# Side-chain swaps in a minibinder against a HEPN domain

The target is a bacterial HEPN domain-containing protein.

Target sequence: MKDYTRKLLDKAMDTIESAGILLDHGKTDAAAGRAYYALFYVAEALLNEKGFQYSKHGDVIGAYGREFSKTKLLDQRFHRWLISGFDTRQMGDYLVDTNIEAALVSSMILQAREFLEAAREYLNKQATSQ

Starting binder sequence: QLSADQVARKAYLRLMDKNGEDVSFEEYKKVLRELAKGSPEASKIVEEVIAKATDVEEAFELLLSLV

Folding the sequences together gives this model.
Amino acid sequence: MKDYTRKLLDKAMDTIESAGILLDHGKTDAAAGRAYYALFYVAEALLNEKGFQYSKHGDVIGAYGREFSKTKLLDQRFHRWLISGFDTRQMGDYLVDTNIEAALVSSMILQAREFLEAAREYLNKQATSQ
Amino acid sequence: QLSADQVARKAYLRLMDKNGEDVSFEEYKKVLRELAKGSPEASKIVEEVIAKATDVEEAFELLLSLV
């Protein structure tokens, strides 16, 4: 596993924890943003192991779909969560009148944990198969 | 009114929920056009991408590269 990939996975875990703290303190919009970034860092980590780096969120989301979802290397639900998480984060960052529900953010945090666990398992299997 | 990237993501999610991985390019183009209705700016970009792209994934990636 590359050093930067490990840093991205560690950052994803820290970001999941931050999202939980923000949600517990009623900062639902901020928590949604952190939950999305946790998903995003996991996708970046997986892409980095394949040698792909991108500067735009859309490029990461699209390349993740191409490299991991269309290929069935990882379950399609992770790509769905990344796409829908981006939309939820956009609502929280740019809309003055937001209605992001705490239950939705709670589910996003669980999704990010599941994606992180799947990514760690996938990358561990790749390392042991080499 | 939806932006072109919002149209792209909403269309993609709809088709993932309907067909999983077995999404036709013709269906994606149809849903893109439908969701872009009422937004001349989104419709223009959607038509430009449809003219350039050769499959669903290329169209999706091009539309997402806007953000």

All structures and binding effects described here are predicted by computation, not measured in a laboratory.

## The binder's first helix

Q: What happens when binder tyrosine 12 changes to asparagine?

A: The variant ranks far lower than the start. Tyr12 lies against target His79 and Ile83, whereas with Asn12 the complex cannot be modelled reliably. A small polar side chain probably cannot cover this patch.

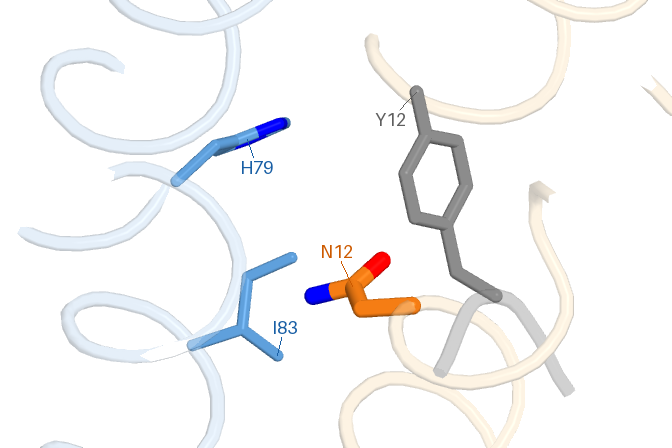
Tyrosine 12 to asparagine, overlaid on the earlier pose, with the old side chain gray, the new one orange, and target His79 and Ile83 blue. Throughout, dashed lines are the polar contacts of just the one model drawn; a bond that most other predictions lack is treated as absent in the text.

Q: How does binder arginine 9 to tryptophan fare?

A: Predicted binding is greatly reduced, so the start remains the running best. Arg9 touches target Ile83 and Phe86 and forms a salt bridge with Asp87. Tryptophan yields no trustworthy binding position, perhaps because it is bulky and uncharged.

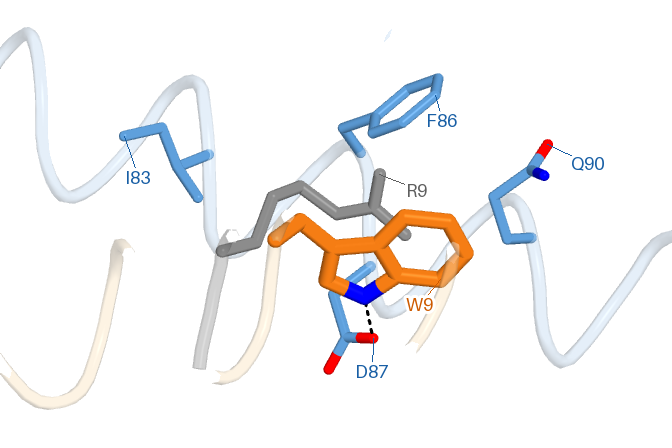
Arginine 9 to tryptophan, beside target Ile83, Phe86, Asp87 and Gln90.

## The fourth helix and the surrounding face

Q: What does binder glutamate 57 to tyrosine do?

A: It ranks far higher and becomes the running best. Glu57 meets only target Lys70, while Tyr57 also covers Gly65 and Ser69 and hydrogen-bonds to Gln76. The small target residues seem to leave room for a ring with a polar tip. Nearby, binder Phe60 gains contact with target Ile61 and Gly62.

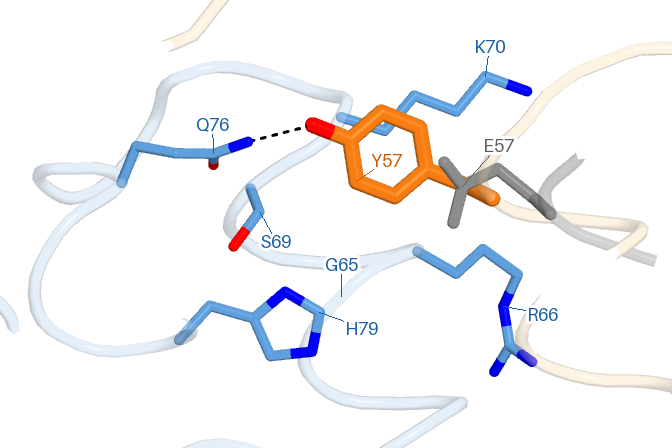
Glutamate 57 to tyrosine, with target Gly65, Ser69, Lys70 and Gln76.

Q: What about binder leucine 13 to phenylalanine together with glutamate 61 to phenylalanine?

A: The pair ranks far lower. Position 13 keeps target Ile83 but exchanges Arg80 for Ser84. Position 61 spreads onto target Asp59 and Ala63 but gives up its salt bridge with Arg66. This round alone cannot separate the two effects.

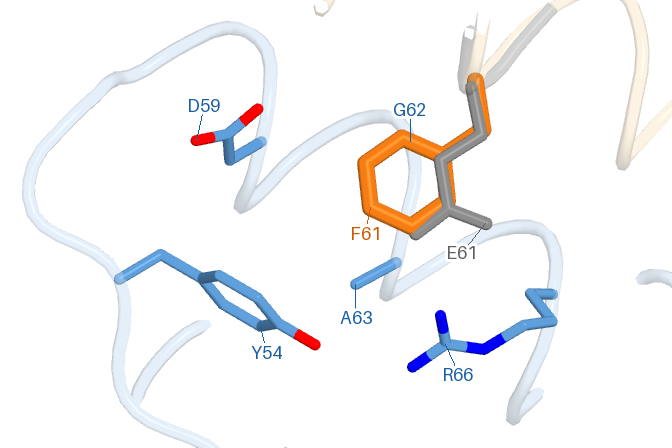
Glutamate 61 to phenylalanine, among target Asp59, Gly62, Ala63 and Arg66.

Q: How does binder serine 65 to tyrosine compare?

A: Predicted binding is reduced. Either side chain at this loop position only grazes target Asp59, so the contacts do not explain the drop.

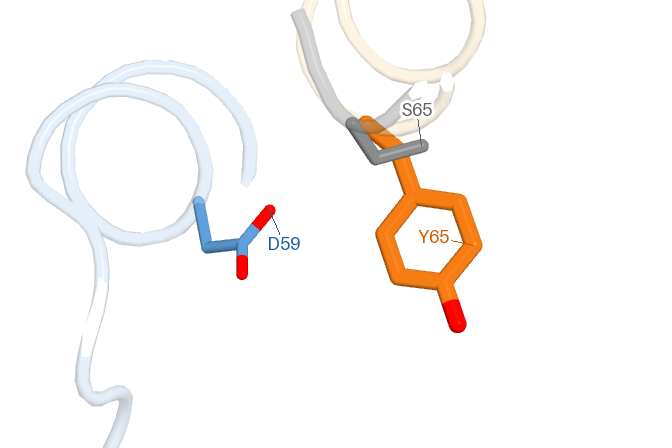
Serine 65 to tyrosine, near target Asp59.

Q: What follows from binder glutamate 58 to aspartate?

A: Predicted binding is essentially unchanged, and the swap is not kept. Both residues are acidic, and neither makes lasting contact with the target.

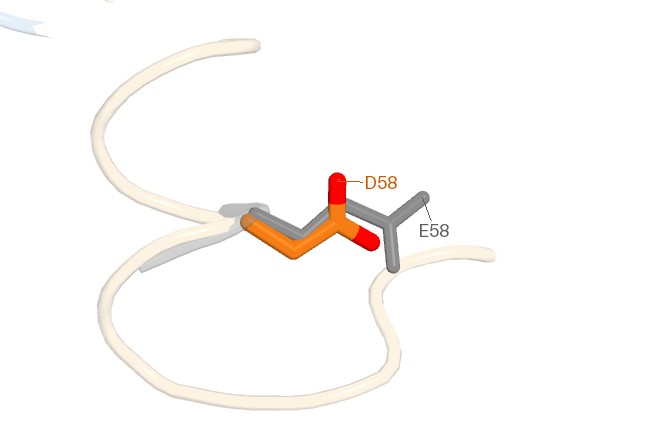
Glutamate 58 to aspartate, with no target residue close enough to draw.

Q: Where does binder leucine 64 to methionine rank?

A: It ranks higher, and Met64 joins Tyr57 in the running best. Both leucine and methionine rest on target Gly58 and Ile61, although binder Val67 now regains a contact with target Phe86. The flexible, unbranched methionine may fit this surface more closely.

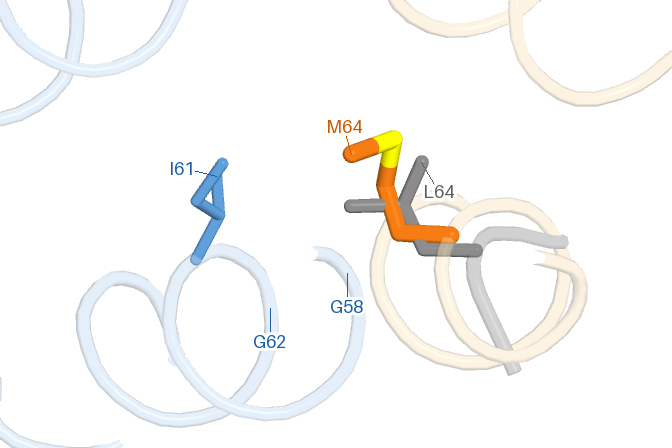
Leucine 64 to methionine, against target Gly58, Ile61 and Gly62.

Q: What does binder glutamate 61 to phenylalanine do by itself?

A: It ranks about level, and Glu61 stays. The ring adds contact with target Tyr54, Asp59 and Ala63, which may offset the lost Arg66 salt bridge. This points to binder Phe13 as the likely cause of the earlier pair's large drop, though that design lacks Met64.

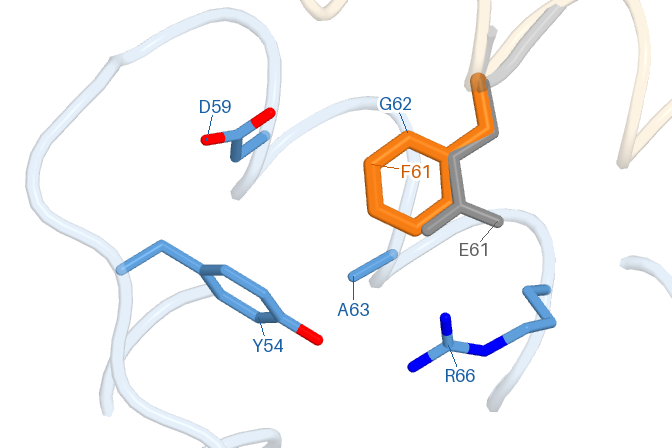
Glutamate 61 to phenylalanine, with target Tyr54, Asp59, Gly62, Ala63 and Arg66.

## Both contact helices and the tail

Q: How do binder arginine 9 to lysine and methionine 16 to glutamine fare together?

A: They rank lower. Lys9 keeps the salt bridge to target Asp87 and hydrogen-bonds to Gln90, but loses Phe86. Gln16 replaces packing against target Gln76 with a hydrogen bond to Arg80. The new polar contacts may not repay the lost packing, but either swap could be responsible.

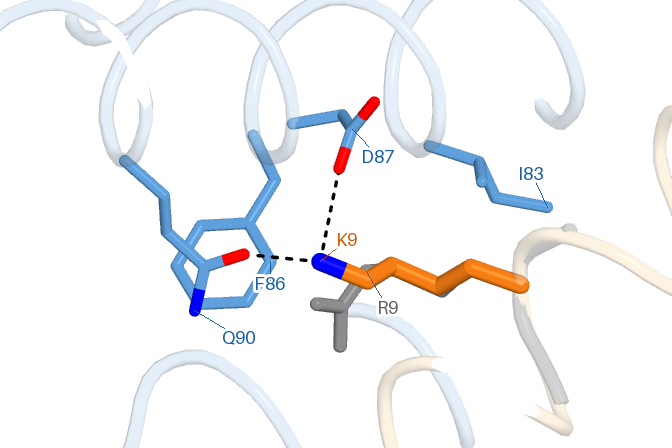
Arginine 9 to lysine, beside target Ile83, Phe86, Asp87 and Gln90.

Q: What if binder tyrosine 57 and glutamate 61 both change to asparagine?

A: Predicted binding is reduced. Asn57 retains only target Lys70, losing Gly65, Ser69, Gln76 and His79. Asn61 hydrogen-bonds to the backbone of target Gly62 but has no salt bridge to Arg66. Losing the ring is a plausible cause, given its earlier effect, though it is not isolated here.

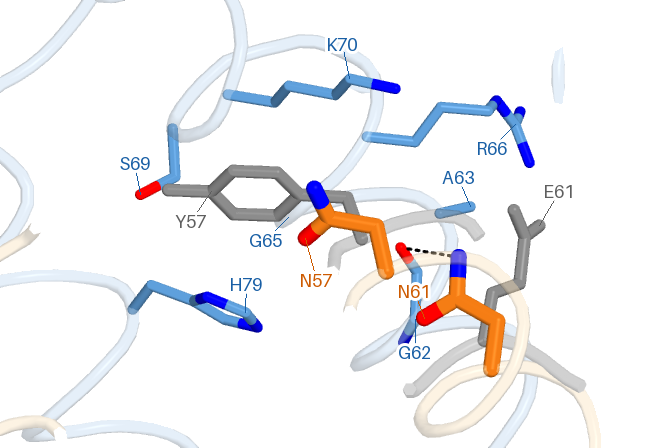
Tyrosine 57 and glutamate 61 to asparagine, facing target Gly62, Gly65, Arg66, Ser69, Lys70 and His79.

Q: What comes of binder methionine 16 to phenylalanine with leucine 66 to glycine?

A: Predicted binding is improved, and both swaps enter the running best. Met16 touches only target Gln76, while Phe16 also reaches Arg77 and Arg80, and arginines often pack well against aromatic rings. In the binder's tail, Leu66 merely brushes target Lys56, whereas the Gly66 backbone hydrogen-bonds to target Asp59. Binder Asp17 also gains a salt bridge with target Arg80. Neither swap can take sole credit.

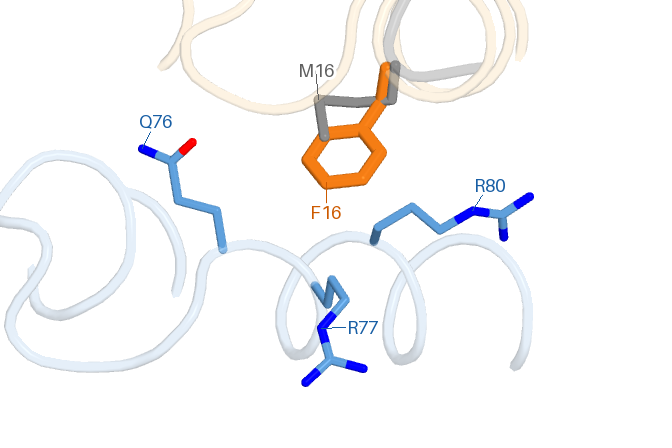
Methionine 16 to phenylalanine, against target Gln76, Arg77 and Arg80.

Q: How does binder glycine 66 to aspartate compare?

A: The rank is about the same, and Gly66 stays. The backbone hydrogen bond to target Asp59 survives even with two negative charges close together, suggesting that it does not require glycine.

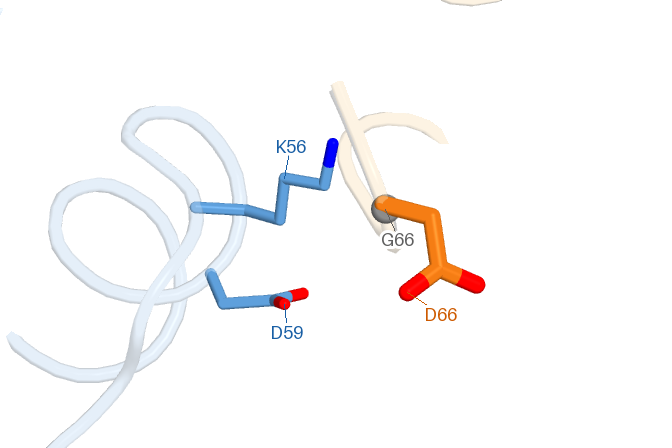
Glycine 66 to aspartate, near target Lys56 and Asp59.

Q: What is the effect of binder phenylalanine 16 to histidine?

A: The design ranks lower. His16 keeps target Gln76 and Arg80, adding a backbone hydrogen bond to the latter, but loses Arg77. The salt bridge from binder Asp17 to target Arg80 also disappears. A smaller, more polar ring appears to cover this patch less well.

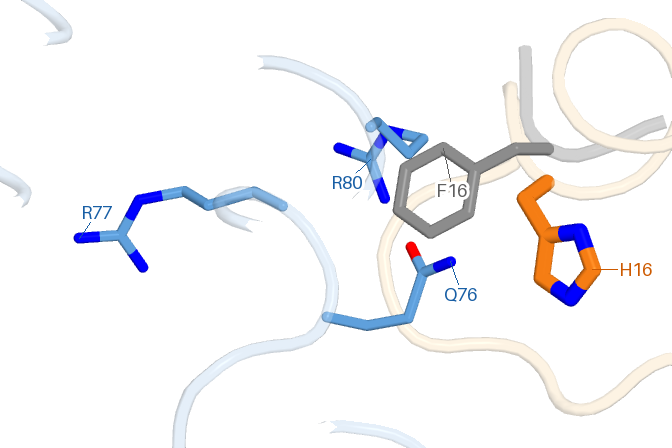
Phenylalanine 16 to histidine, with target Gln76, Arg77 and Arg80.

Q: Where do binder arginine 9 to tyrosine and valine 67 to tyrosine rank as a pair?

A: They rank lower. Tyr9 touches target Ile83, Phe86 and Asp87 but cannot form a salt bridge, a role that binder Lys10 takes over. Val67 rests on target Phe86, whereas Tyr67 finds no stable partner. Either loss may contribute.

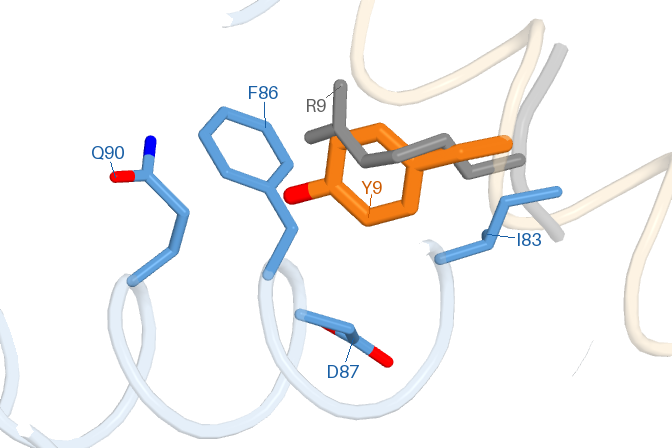
Arginine 9 to tyrosine, beside target Ile83, Phe86, Asp87 and Gln90.

Q: What about binder tyrosine 12 to tryptophan with glutamate 21 to glutamine?

A: Predicted binding is about unchanged, and neither swap is kept. In the running best, Tyr12 touches only target Ile83; Trp12 reaches target His79 too. In the binder's loop, Gln21 loses most of glutamate's contact with target Gln76. Another large ring seems acceptable at position 12, although the two effects could cancel.

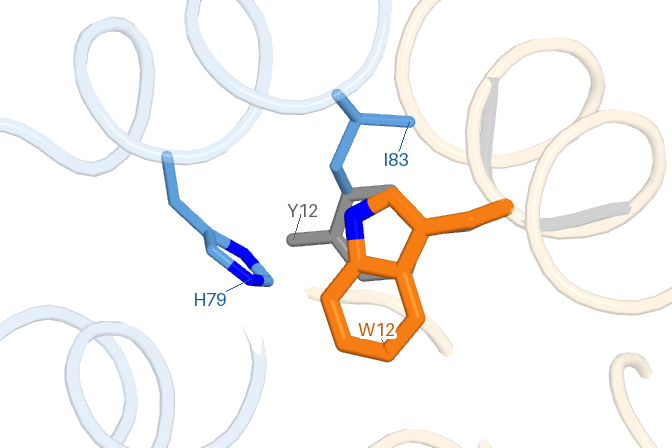
Tyrosine 12 to tryptophan, against target His79 and Ile83.

Q: What happens when binder phenylalanine 16 changes to aspartate?

A: Predicted binding is reduced. Phe16 spans target Gln76, Arg77 and Arg80, but Asp16 holds none of them steadily. Its charge suits the arginines, yet it is probably too short to engage them.

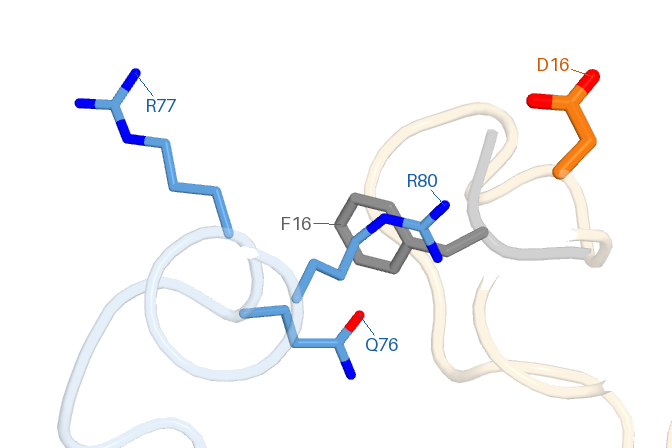
Phenylalanine 16 to aspartate, near target Gln76, Arg77 and Arg80.

## The whole interface

The overall best design carries Phe16, Tyr57, Met64 and Gly66, and ranks far higher than the start.

Final binder sequence: QLSADQVARKAYLRLFDKNGEDVSFEEYKKVLRELAKGSPEASKIVEEVIAKATDVYEAFELLMSGV

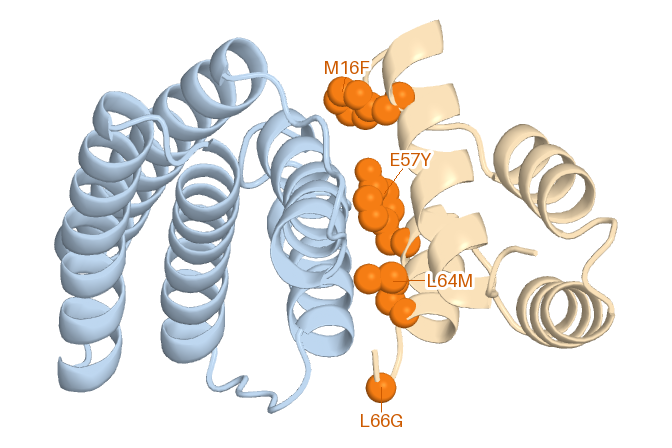
The final complex, with the target pale blue, the binder pale orange and side chains that differ from the start as orange spheres.

On the binder's fourth helix, the predictions favor tyrosine at 57, covering target Gly65 and Ser69 and hydrogen-bonding to Gln76. They prefer flexible methionine to leucine at 64, over target Gly58 and Ile61. Binder Phe60 packs between these positions but is never varied, and position 61 accepts either glutamate or phenylalanine.

On the first helix, they favor arginine at 9 for both packing and pairing with target Asp87, a large aromatic at 12 over target Ile83, and probably leucine at 13. Position 16 appears to need a sizeable nonpolar side chain, such as phenylalanine, against the target's arginines.

In the tail, glycine or aspartate at 66 supports a backbone hydrogen bond to target Asp59. The predictions argue against asparagine at 12, polar residues at 16, aromatic rings at 9 and tyrosine at 65.